A tryptophan set in an arginine-rich helix is the most distinctive residue of this site on a transposase family protein from Hyphomicrobiales. Nearby strands and a cysteine-containing loop complete the surface facing the binder, an antibody Fv. All structures and binding outcomes described here are predictions, with no affinity measurements behind them.

Target sequence: MDPLYDAVPGKPYYAISFRDVPETYILGGRCLICAHVGPVDRHRIERRWGAGEQLRYVGRHLRCLSCGNRVRNHFTIVGCYLNALIFPAAP

Starting Fv: VH: QVQLVQSGAEVKKPGSSVKVSCKASGYTSTYAFISWVRQAPGQGLEWMGRIITLSDRINYAQKFQGRVTITADKSTSTAYMELSSLRSEDTAVYYCAREEGKYWEDETDEYWGQGTTVTVSS VL: QSVLTQPPSASGTPGQRVTISCSGSSSNIGEDFVNWYQQLPGTAPKLLIYDDNFRARGVPDRFSGSKSGTSASLAISGLQSEDEADYYCAAWDISLNAEVFGGGIKLTVL

Modelled complex:
């Protein structure tokens, strides 16, 4: 179950932009190869690419911190400040 | 921001081992990709292997499999490369390259050490 | 023998545009991103281009990268004398599970 659909109901992944994802959600990446999940620096990404940019375009430039995979990584939700799951790994 | 300082030059006999260190200073992350690349005199760059500090996963180039050992000490931000059974063709400058790990990051910060000359002669 | 193929040398005059090629295969350039490195004489390599066409921090915009199929190119416009260096392409190879480099190309500025 992809929690991104809970955060942005009614939009398929390919149509979701950064501004569609409420700021109460913690945006992260998921590795296709090793299933590692970790948060991203959302504000830095939005400054570089723009909040109107689609997640799918930017996601192609993400790299897994666990295995180094750069292919077909995917944005996801890794927490929510209102129901927070503490994410232990952040530089 | 980040500086990599490698251990000093070494002269080695064939059949021996060398261990080169690479210490990062400055604002370093606990998540890093550390690669070792060598360059023989007058030759191109040759990738030897990489360690990922988050997962301790290591990849070695097939040519060096069985002779190279890459490790990292996260508490000192220092990586090591040990090459055993040295031959004259292992004479080269050995570089470390450190890519600072960020969250799922679209931008790369990559730093290189100054290089360590290893001379293998009988 | 390098896994990626580059011509051994190239030359140009100041102000010209020079293109440096890099040839690979479906297991490296065709599947994964290409990086470019500049190595000035007597120095360590420096990342120039990453992810096919993105400039590393501090790299002038006269450097650009591109990729088509299993081949990649580095273009240098407005060539300057300080661009005289060795240039290497690099990519991850999924079959070897390793990074592979081109043999390097010596760029001479006349």
């Amino acid at each position: 179950m992809d929690p991104l659909y809970d955060a942005v109901p009614g939009k398929p992944y390919y149509a979701i932009s950064f501004r569609d994802v409420p700021e109460t959600y913690i945006l992260g990446g998921r590795c296709l190869i090793c299933a590692h999940v970790g948060p991203v620096d959302r504000h830095r990404i939005e400054r570089r690419w723009g909040a109107g940019e689609q997640l799918r375009y930017v996601g192609r430039h993400l790299r897994c911190l666990s295995c180094g995979n750069r292919v077909r990584n995917h944005f996801t939700i890794v927490g929510c400040y209102l129901n927070a799951l503490i994410f232990p790994a952040a530089p | 921001q980040v500086q990599l300082v490698q251990s000093g030059a070494e002269v080695k006999k064939p059949g021996s081992s060398v261990k080169v260190s690479c210490k990062a200073s400055g604002y370093t992350s606990t998540y890093a990709f550390i690669s070792w690349v060598r360059q023989a005199p007058g030759q191109g760059l040759e990738w030897m292997g990489r360690i990922i500090t988050l997962s301790d996963r290591i990849n070695y180039a097939q040519k060096f499999q069985g002779r190279v050992t890459i490790t990292a000490d996260k508490s000192t931000s220092t990586a090591y490369m040990e090459l055993s059974s040295l031959r004259s063709e292992d004479t080269a400058v050995y570089y470390c390259a450190r890519e600072e790990g960020k969250y799922w990051e679209d931008e790369t910060d990559e730093y290189w050490g100054q290089g360590t000359t290893v001379t293998v002669s009988s | 023998q390098s896994v990626l193929t580059q011509p051994p040398s190239a030359s140009g005059t100041p102000g010209q545009r020079v293109t440096i090629s890099c040839s690979g295969s479906s297991s490296n350039i065709g599947e994964d991103f290409v990086n470019w490195y500049q190595q000035l004489p007597g120095t360590a390599p420096k990342l120039l281009i990453y992810d096919d066409n993105f400039r590393a921090r501090g790299v002038p915009d006269r450097f650009s990268g591109s990729k088509s199929g299993t081949s990649a190119s580095l273009a240098i416009s407005g060539l300057q004398s300080e661009d005289e260096a060795d240039y290497y392409c690099a990519a991850w190879d999924i079959s070897l599970n390793a990074e592979v480099f081109g043999g390097g190309i010596k760029l001479t500025v006349l």

The prefixes H: and L: mark the binder's heavy and light chains, and target residues have no prefix. Numbering is sequential along each chain.

In the starting model, CDR-H3 lays H:Trp104 against the Gly29–Cys31 strand and the Leu62–Cys64 loop segment, while its acidic residues pair with Arg44, Arg48 and Arg63. CDR-H2 covers Leu65–Cys67, and the light chain reaches Trp49, His61 and Arg70.

## Step 1: L:Y50F

The framework mutation L:Y50F leaves predicted binding about the same. Removing the hydroxyl costs a hydrogen bond to Arg48, which the phenylalanine only grazes, so that bond appears to contribute little. The starting design is retained.

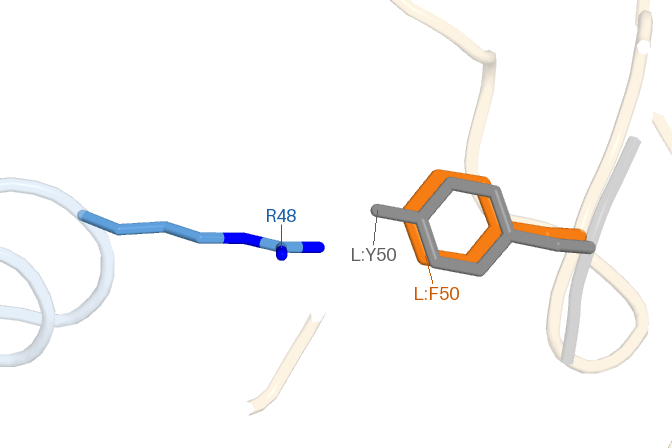
L:Y50F beside Arg48, with the old side chain in gray, the new one in orange and the target residue in blue. In every panel, a dashed line is a polar contact in that particular model; the text follows the consensus of the predictions, so the two can differ.

## Step 2: H:R50H

With H:R50H in CDR-H2, the modelled interaction gets weaker, and the mutation is dropped. The arginine has only marginal contact with Cys67, and the histidine variant cannot be placed reliably on the target, so the contacts do not explain the loss.

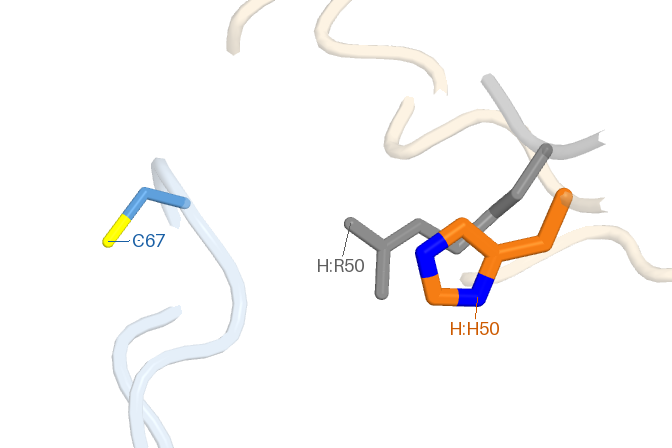
H:R50H shown with Cys67.

## Step 3: L:F54L

L:F54L in CDR-L2 makes little difference to predicted binding and is not kept. Leucine rests against Trp49 and His61 as phenylalanine does, suggesting that this contact needs no aromatic ring. Elsewhere, H:Trp104 loses its hydrogen bond to the Gly29 backbone.

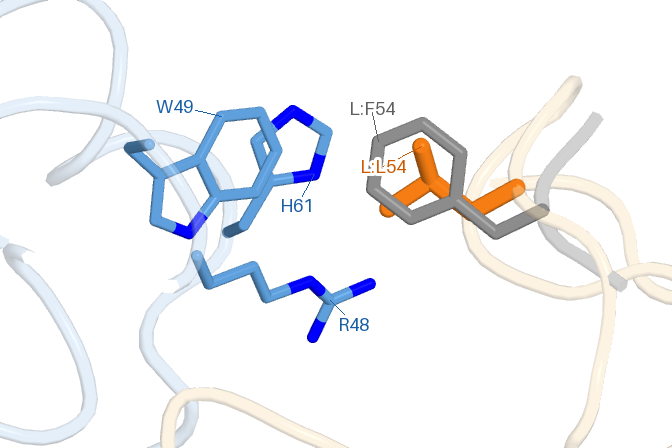
L:F54L with Arg48, Trp49 and His61.

## Step 4: H:Y31F

The modelled interaction holds steady with H:Y31F in CDR-H1. Packing against Ala90 gives way to a glancing contact with Leu65, and H:Asp106 gains a backbone hydrogen bond to Arg48. These changes may be minor or may offset each other. Tyrosine stays.

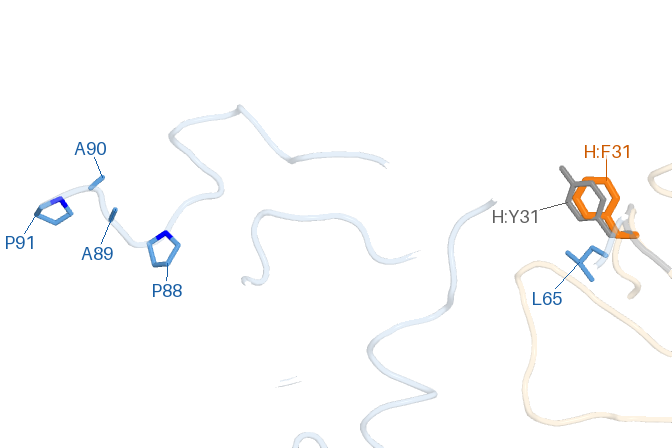
H:Y31F with Leu65 and the Pro88–Pro91 segment.

## Step 5: H:G101N

H:G101N in CDR-H3 is predicted to bind about as tightly as the starting design. Asparagine packs against Leu65, which glycine scarcely reaches. H:Trp104 also gains Leu65 but loses its Val40 contact and Gly29 hydrogen bond, perhaps cancelling any benefit. The mutation is set aside.

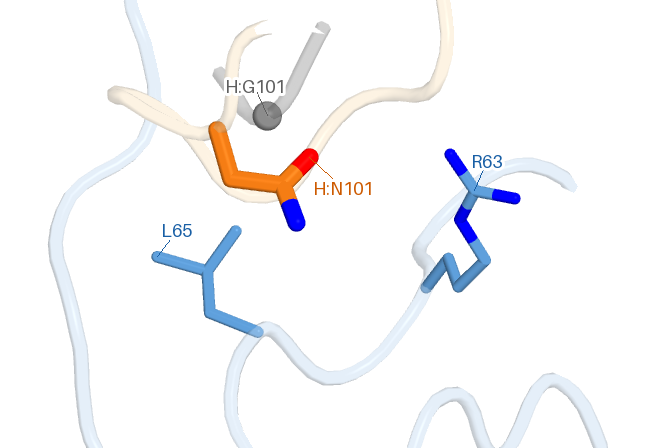
H:G101N with Arg63 and Leu65.

## Step 6: H:T108P

With H:T108P in CDR-H3, the Fv is predicted to bind far more tightly and becomes the best design so far. Neither threonine nor proline makes a persistent target contact, but the interface shifts elsewhere. H:Arg57 gains a hydrogen bond to the Ser66 backbone, H:Asp106 gains a backbone hydrogen bond to Arg48, and H:Trp104 reaches Leu65. In exchange, H:Phe33 leaves Gly68, H:Leu54 leaves Ser66, and H:Trp104 loses its bond to Gly29.

Proline restricts backbone rotation, so it may hold the loop in a shape that suits the site. The contacts alone do not account for so large a gain.

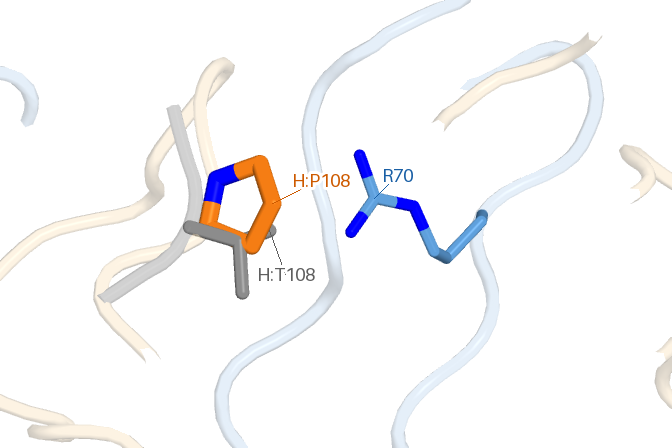
H:T108P shown with Arg70.

## Step 7: L:D32L

Added to the proline design, L:D32L in CDR-L1 leaves computed binding essentially unchanged and is not adopted. Aspartate brushes Arg70 and Val71, and leucine brushes only Val71. Neighboring L:Glu31 loses a salt bridge to Arg72, suggesting that this edge of the interface tolerates some rearrangement.

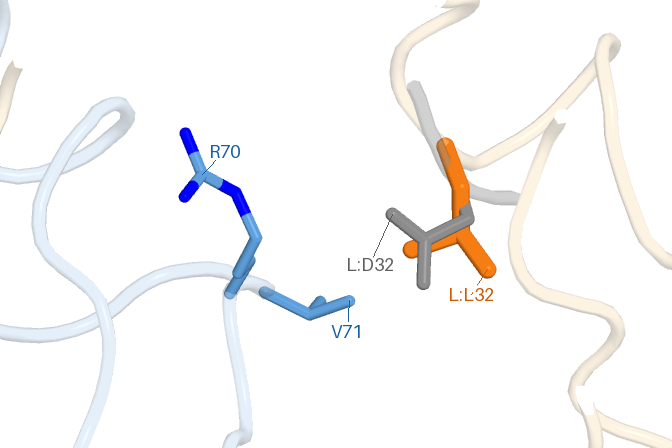
L:D32L with Arg70 and Val71.

## Step 8: H:E105Y

H:E105Y in CDR-H3 is predicted to bind about as well as the best design so far. Glutamate forms a salt bridge with Arg44 and a main-chain hydrogen bond with Arg63. Tyrosine instead lies against Ile45, Arg48, Trp49 and His61, hydrogen bonding to Arg48 and Trp49. H:Trp104 takes over the Arg63 bond and gains Val37 but loses Asn73. The new packing seems only to balance what is given up, and glutamate is retained.

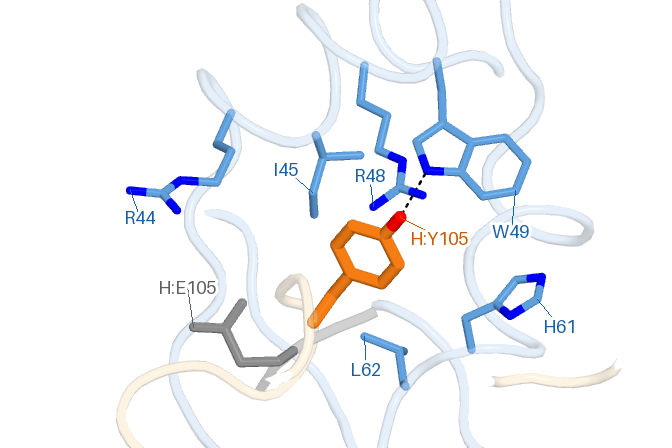
H:E105Y with Arg44, Ile45, Arg48, Trp49 and His61.

## Step 9: L:F54R

The L:F54R variant is predicted to bind more weakly and is discarded. Arginine preserves the packing against Trp49 and His61 but brings a positive charge close to Arg48. Although H:Glu107 gains a salt bridge to Arg48, H:Asp106 loses its backbone bond to that residue and its Ile45 contact. Since uncharged leucine is tolerated here, repulsion is a plausible cause.

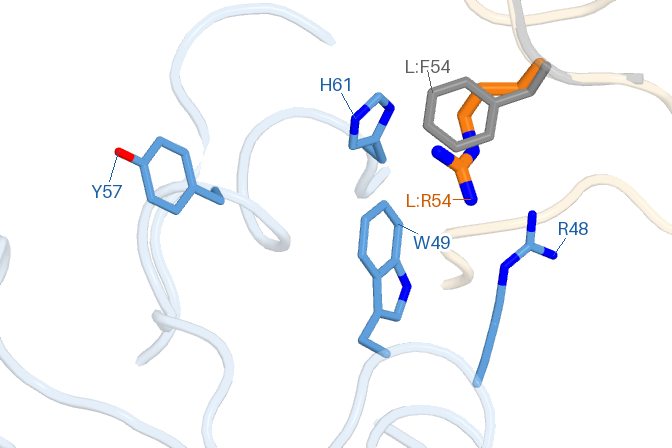
L:F54R with Arg48, Trp49, Tyr57 and His61.

## Step 10: H:W104V

The modelled interaction gets much weaker with H:W104V. Tryptophan spans Gly29–Cys31, His36, Gly38, Leu62–Leu65 and Asn73, and its backbone hydrogen bonds to that of Pro39. In an altered pose, valine meets Ile45, Val58, Leu62 and Phe75, while H:Glu105 loses its links to Arg44 and Arg63. A small branched side chain probably cannot anchor the loop as the broad indole ring does. Tryptophan stays.

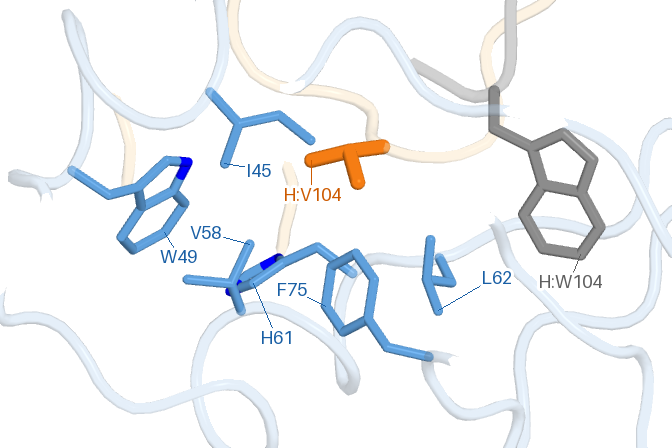
H:W104V with Ile45, Val58, Leu62 and Phe75, the old binder superimposed on the new pose.

## Step 11: L:Y50D

L:Y50D is predicted to bind far more weakly and is rejected. Tyrosine hydrogen bonds to Arg48, whereas aspartate finds no lasting contact despite its complementary charge. CDR-H3 also loses packing, both of H:Glu99 against Arg63 and of H:Asp106 against Ile45 and His61. Phenylalanine is tolerated in the starting design, so the ring may matter more than the hydrogen bond, possibly as a support for CDR-H3.

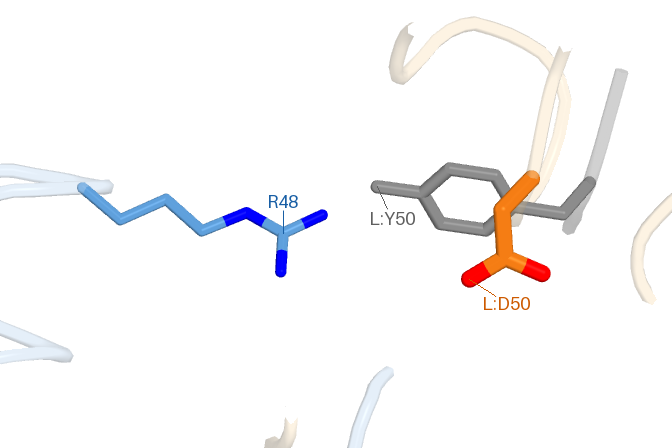
L:Y50D shown with Arg48.

## Step 12: H:E105Q

H:E105Q has no clear effect on predicted affinity and is not carried forward. Glutamine gives up the Arg44 salt bridge and the Arg63 backbone bond, and merely skims His61–Arg63. H:Arg50 also ends up near the similarly charged Arg63. The negative charge of H:Glu105 thus appears dispensable.

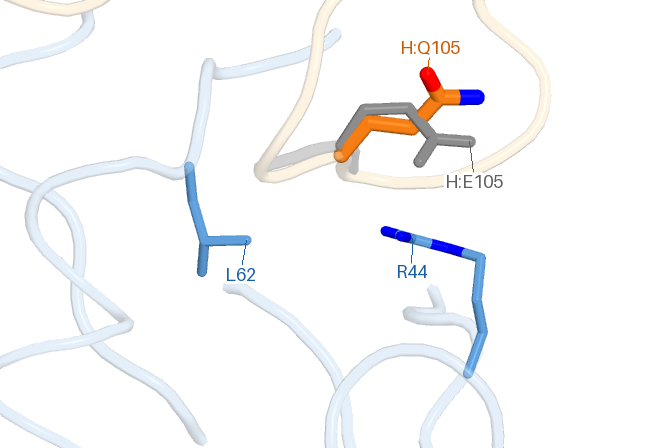
H:E105Q with Arg44 and Leu62.

## Step 13: H:E105W

With H:E105W, the modelled interaction gets stronger, and the mutation joins H:T108P in the best design so far. The indole replaces glutamate's polar links with packing against Arg44, Ile45, Arg48, Trp49 and His61. H:Trp104 gains Val37 and the Arg63 backbone bond, while H:Asp106 loses its hold on Ile45 and Arg48.

Aromatic rings can stack against both arginines and other rings, but tyrosine produces similar shifts without a gain. Tryptophan's advantage may lie in its larger surface, which also covers Arg44, and in preserving the contact between H:Trp104 and Asn73.

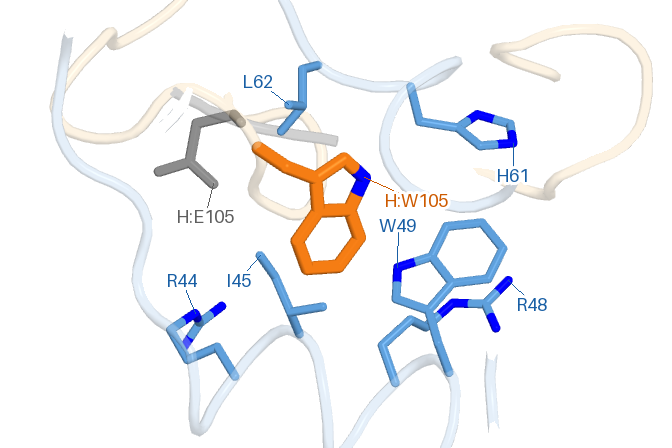
H:E105W with Arg44, Ile45, Arg48, Trp49 and His61.

## Step 14: H:W104L

H:W104L makes the modelled interaction far weaker than that of the double mutant, which is retained. Of tryptophan's extensive packing, leucine keeps only Leu62, and the backbone bonds to Pro39 and Arg63 disappear. H:Lys102 also lies near the positive Arg44. Together with the valine result, this suggests that hydrophobicity cannot substitute for the indole's size and flat shape.

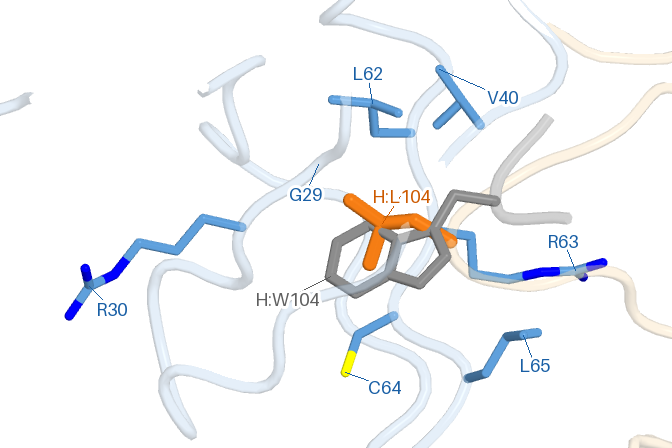
H:W104L with Gly29, Arg30, Val40 and Leu62–Leu65.

## Step 15: L:F54N

Predicted binding stays about level with L:F54N, so phenylalanine remains. Asparagine trades packing against Arg48, Trp49 and His61 for a hydrogen bond to Arg48. H:Glu107 loses its Arg48 salt bridge and L:Asp51 leaves His61, while L:Phe33 gains Arg70. The position appears to accept polar as well as nonpolar uncharged residues.

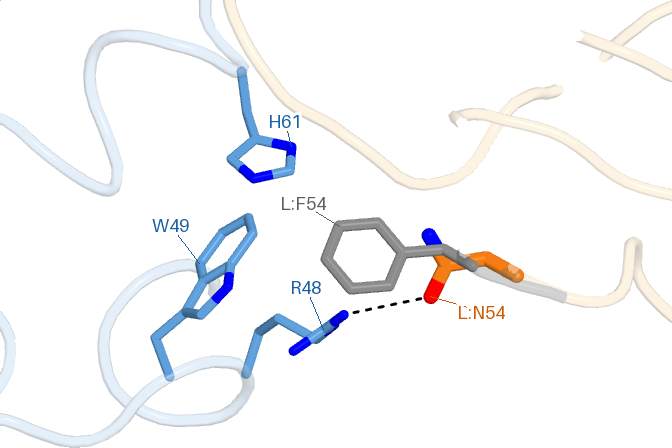
L:F54N with Arg48, Trp49 and His61.

## Step 16: L:E31F

L:E31F in CDR-L1 leaves the modelled interaction much as it is and is not kept. Glutamate and phenylalanine both sit against Val71, and the ring finds no additional partner, which may explain the lack of change.

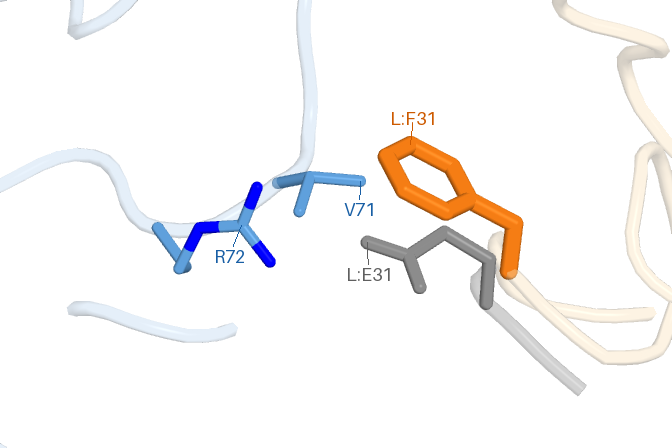
L:E31F with Val71 and Arg72.

## Final design

The best design overall is H:T108P + H:E105W, which is predicted to bind far more tightly than the starting Fv.

Final sequence: VH: QVQLVQSGAEVKKPGSSVKVSCKASGYTSTYAFISWVRQAPGQGLEWMGRIITLSDRINYAQKFQGRVTITADKSTSTAYMELSSLRSEDTAVYYCAREEGKYWWDEPDEYWGQGTTVTVSS VL: QSVLTQPPSASGTPGQRVTISCSGSSSNIGEDFVNWYQQLPGTAPKLLIYDDNFRARGVPDRFSGSKSGTSASLAISGLQSEDEADYYCAAWDISLNAEVFGGGIKLTVL

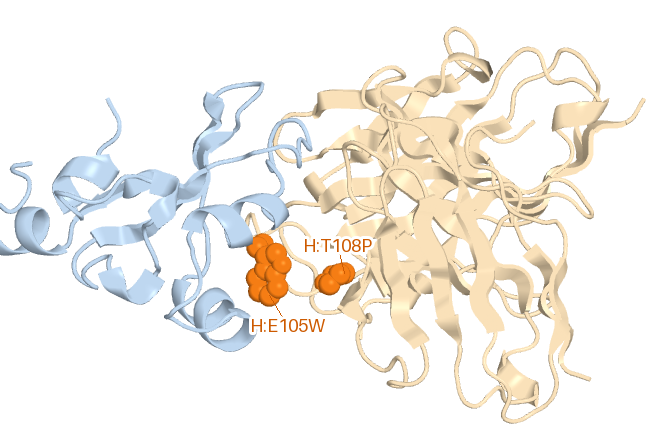
The whole final complex, with the target in pale blue, the binder in pale orange and the side chains from H:T108P + H:E105W as orange spheres.

## What this target wants from a binder

The predictions favor an interface centered on CDR-H3. H:Trp104 spans the strands and the Leu62–Leu65 segment, H:Trp105 covers the helix from Arg44 to Trp49, and H:Pro108 probably shapes the loop. Around them, the acidic H:Glu99, H:Asp106, H:Glu107 and L:Asp51 pair with Arg63, Arg44, Arg48 and Arg70, respectively, while H:Phe33 and CDR-H2 cover Leu65–Gly68. These supporting contacts are not tested individually.

The predictions also favor keeping an aromatic ring at L:50 and, for unclear reasons, arginine at H:50. They disfavor smaller aliphatic residues at H:104, a positive charge at L:54 beside Arg48, and aspartate at L:50, even though the site is rich in arginine.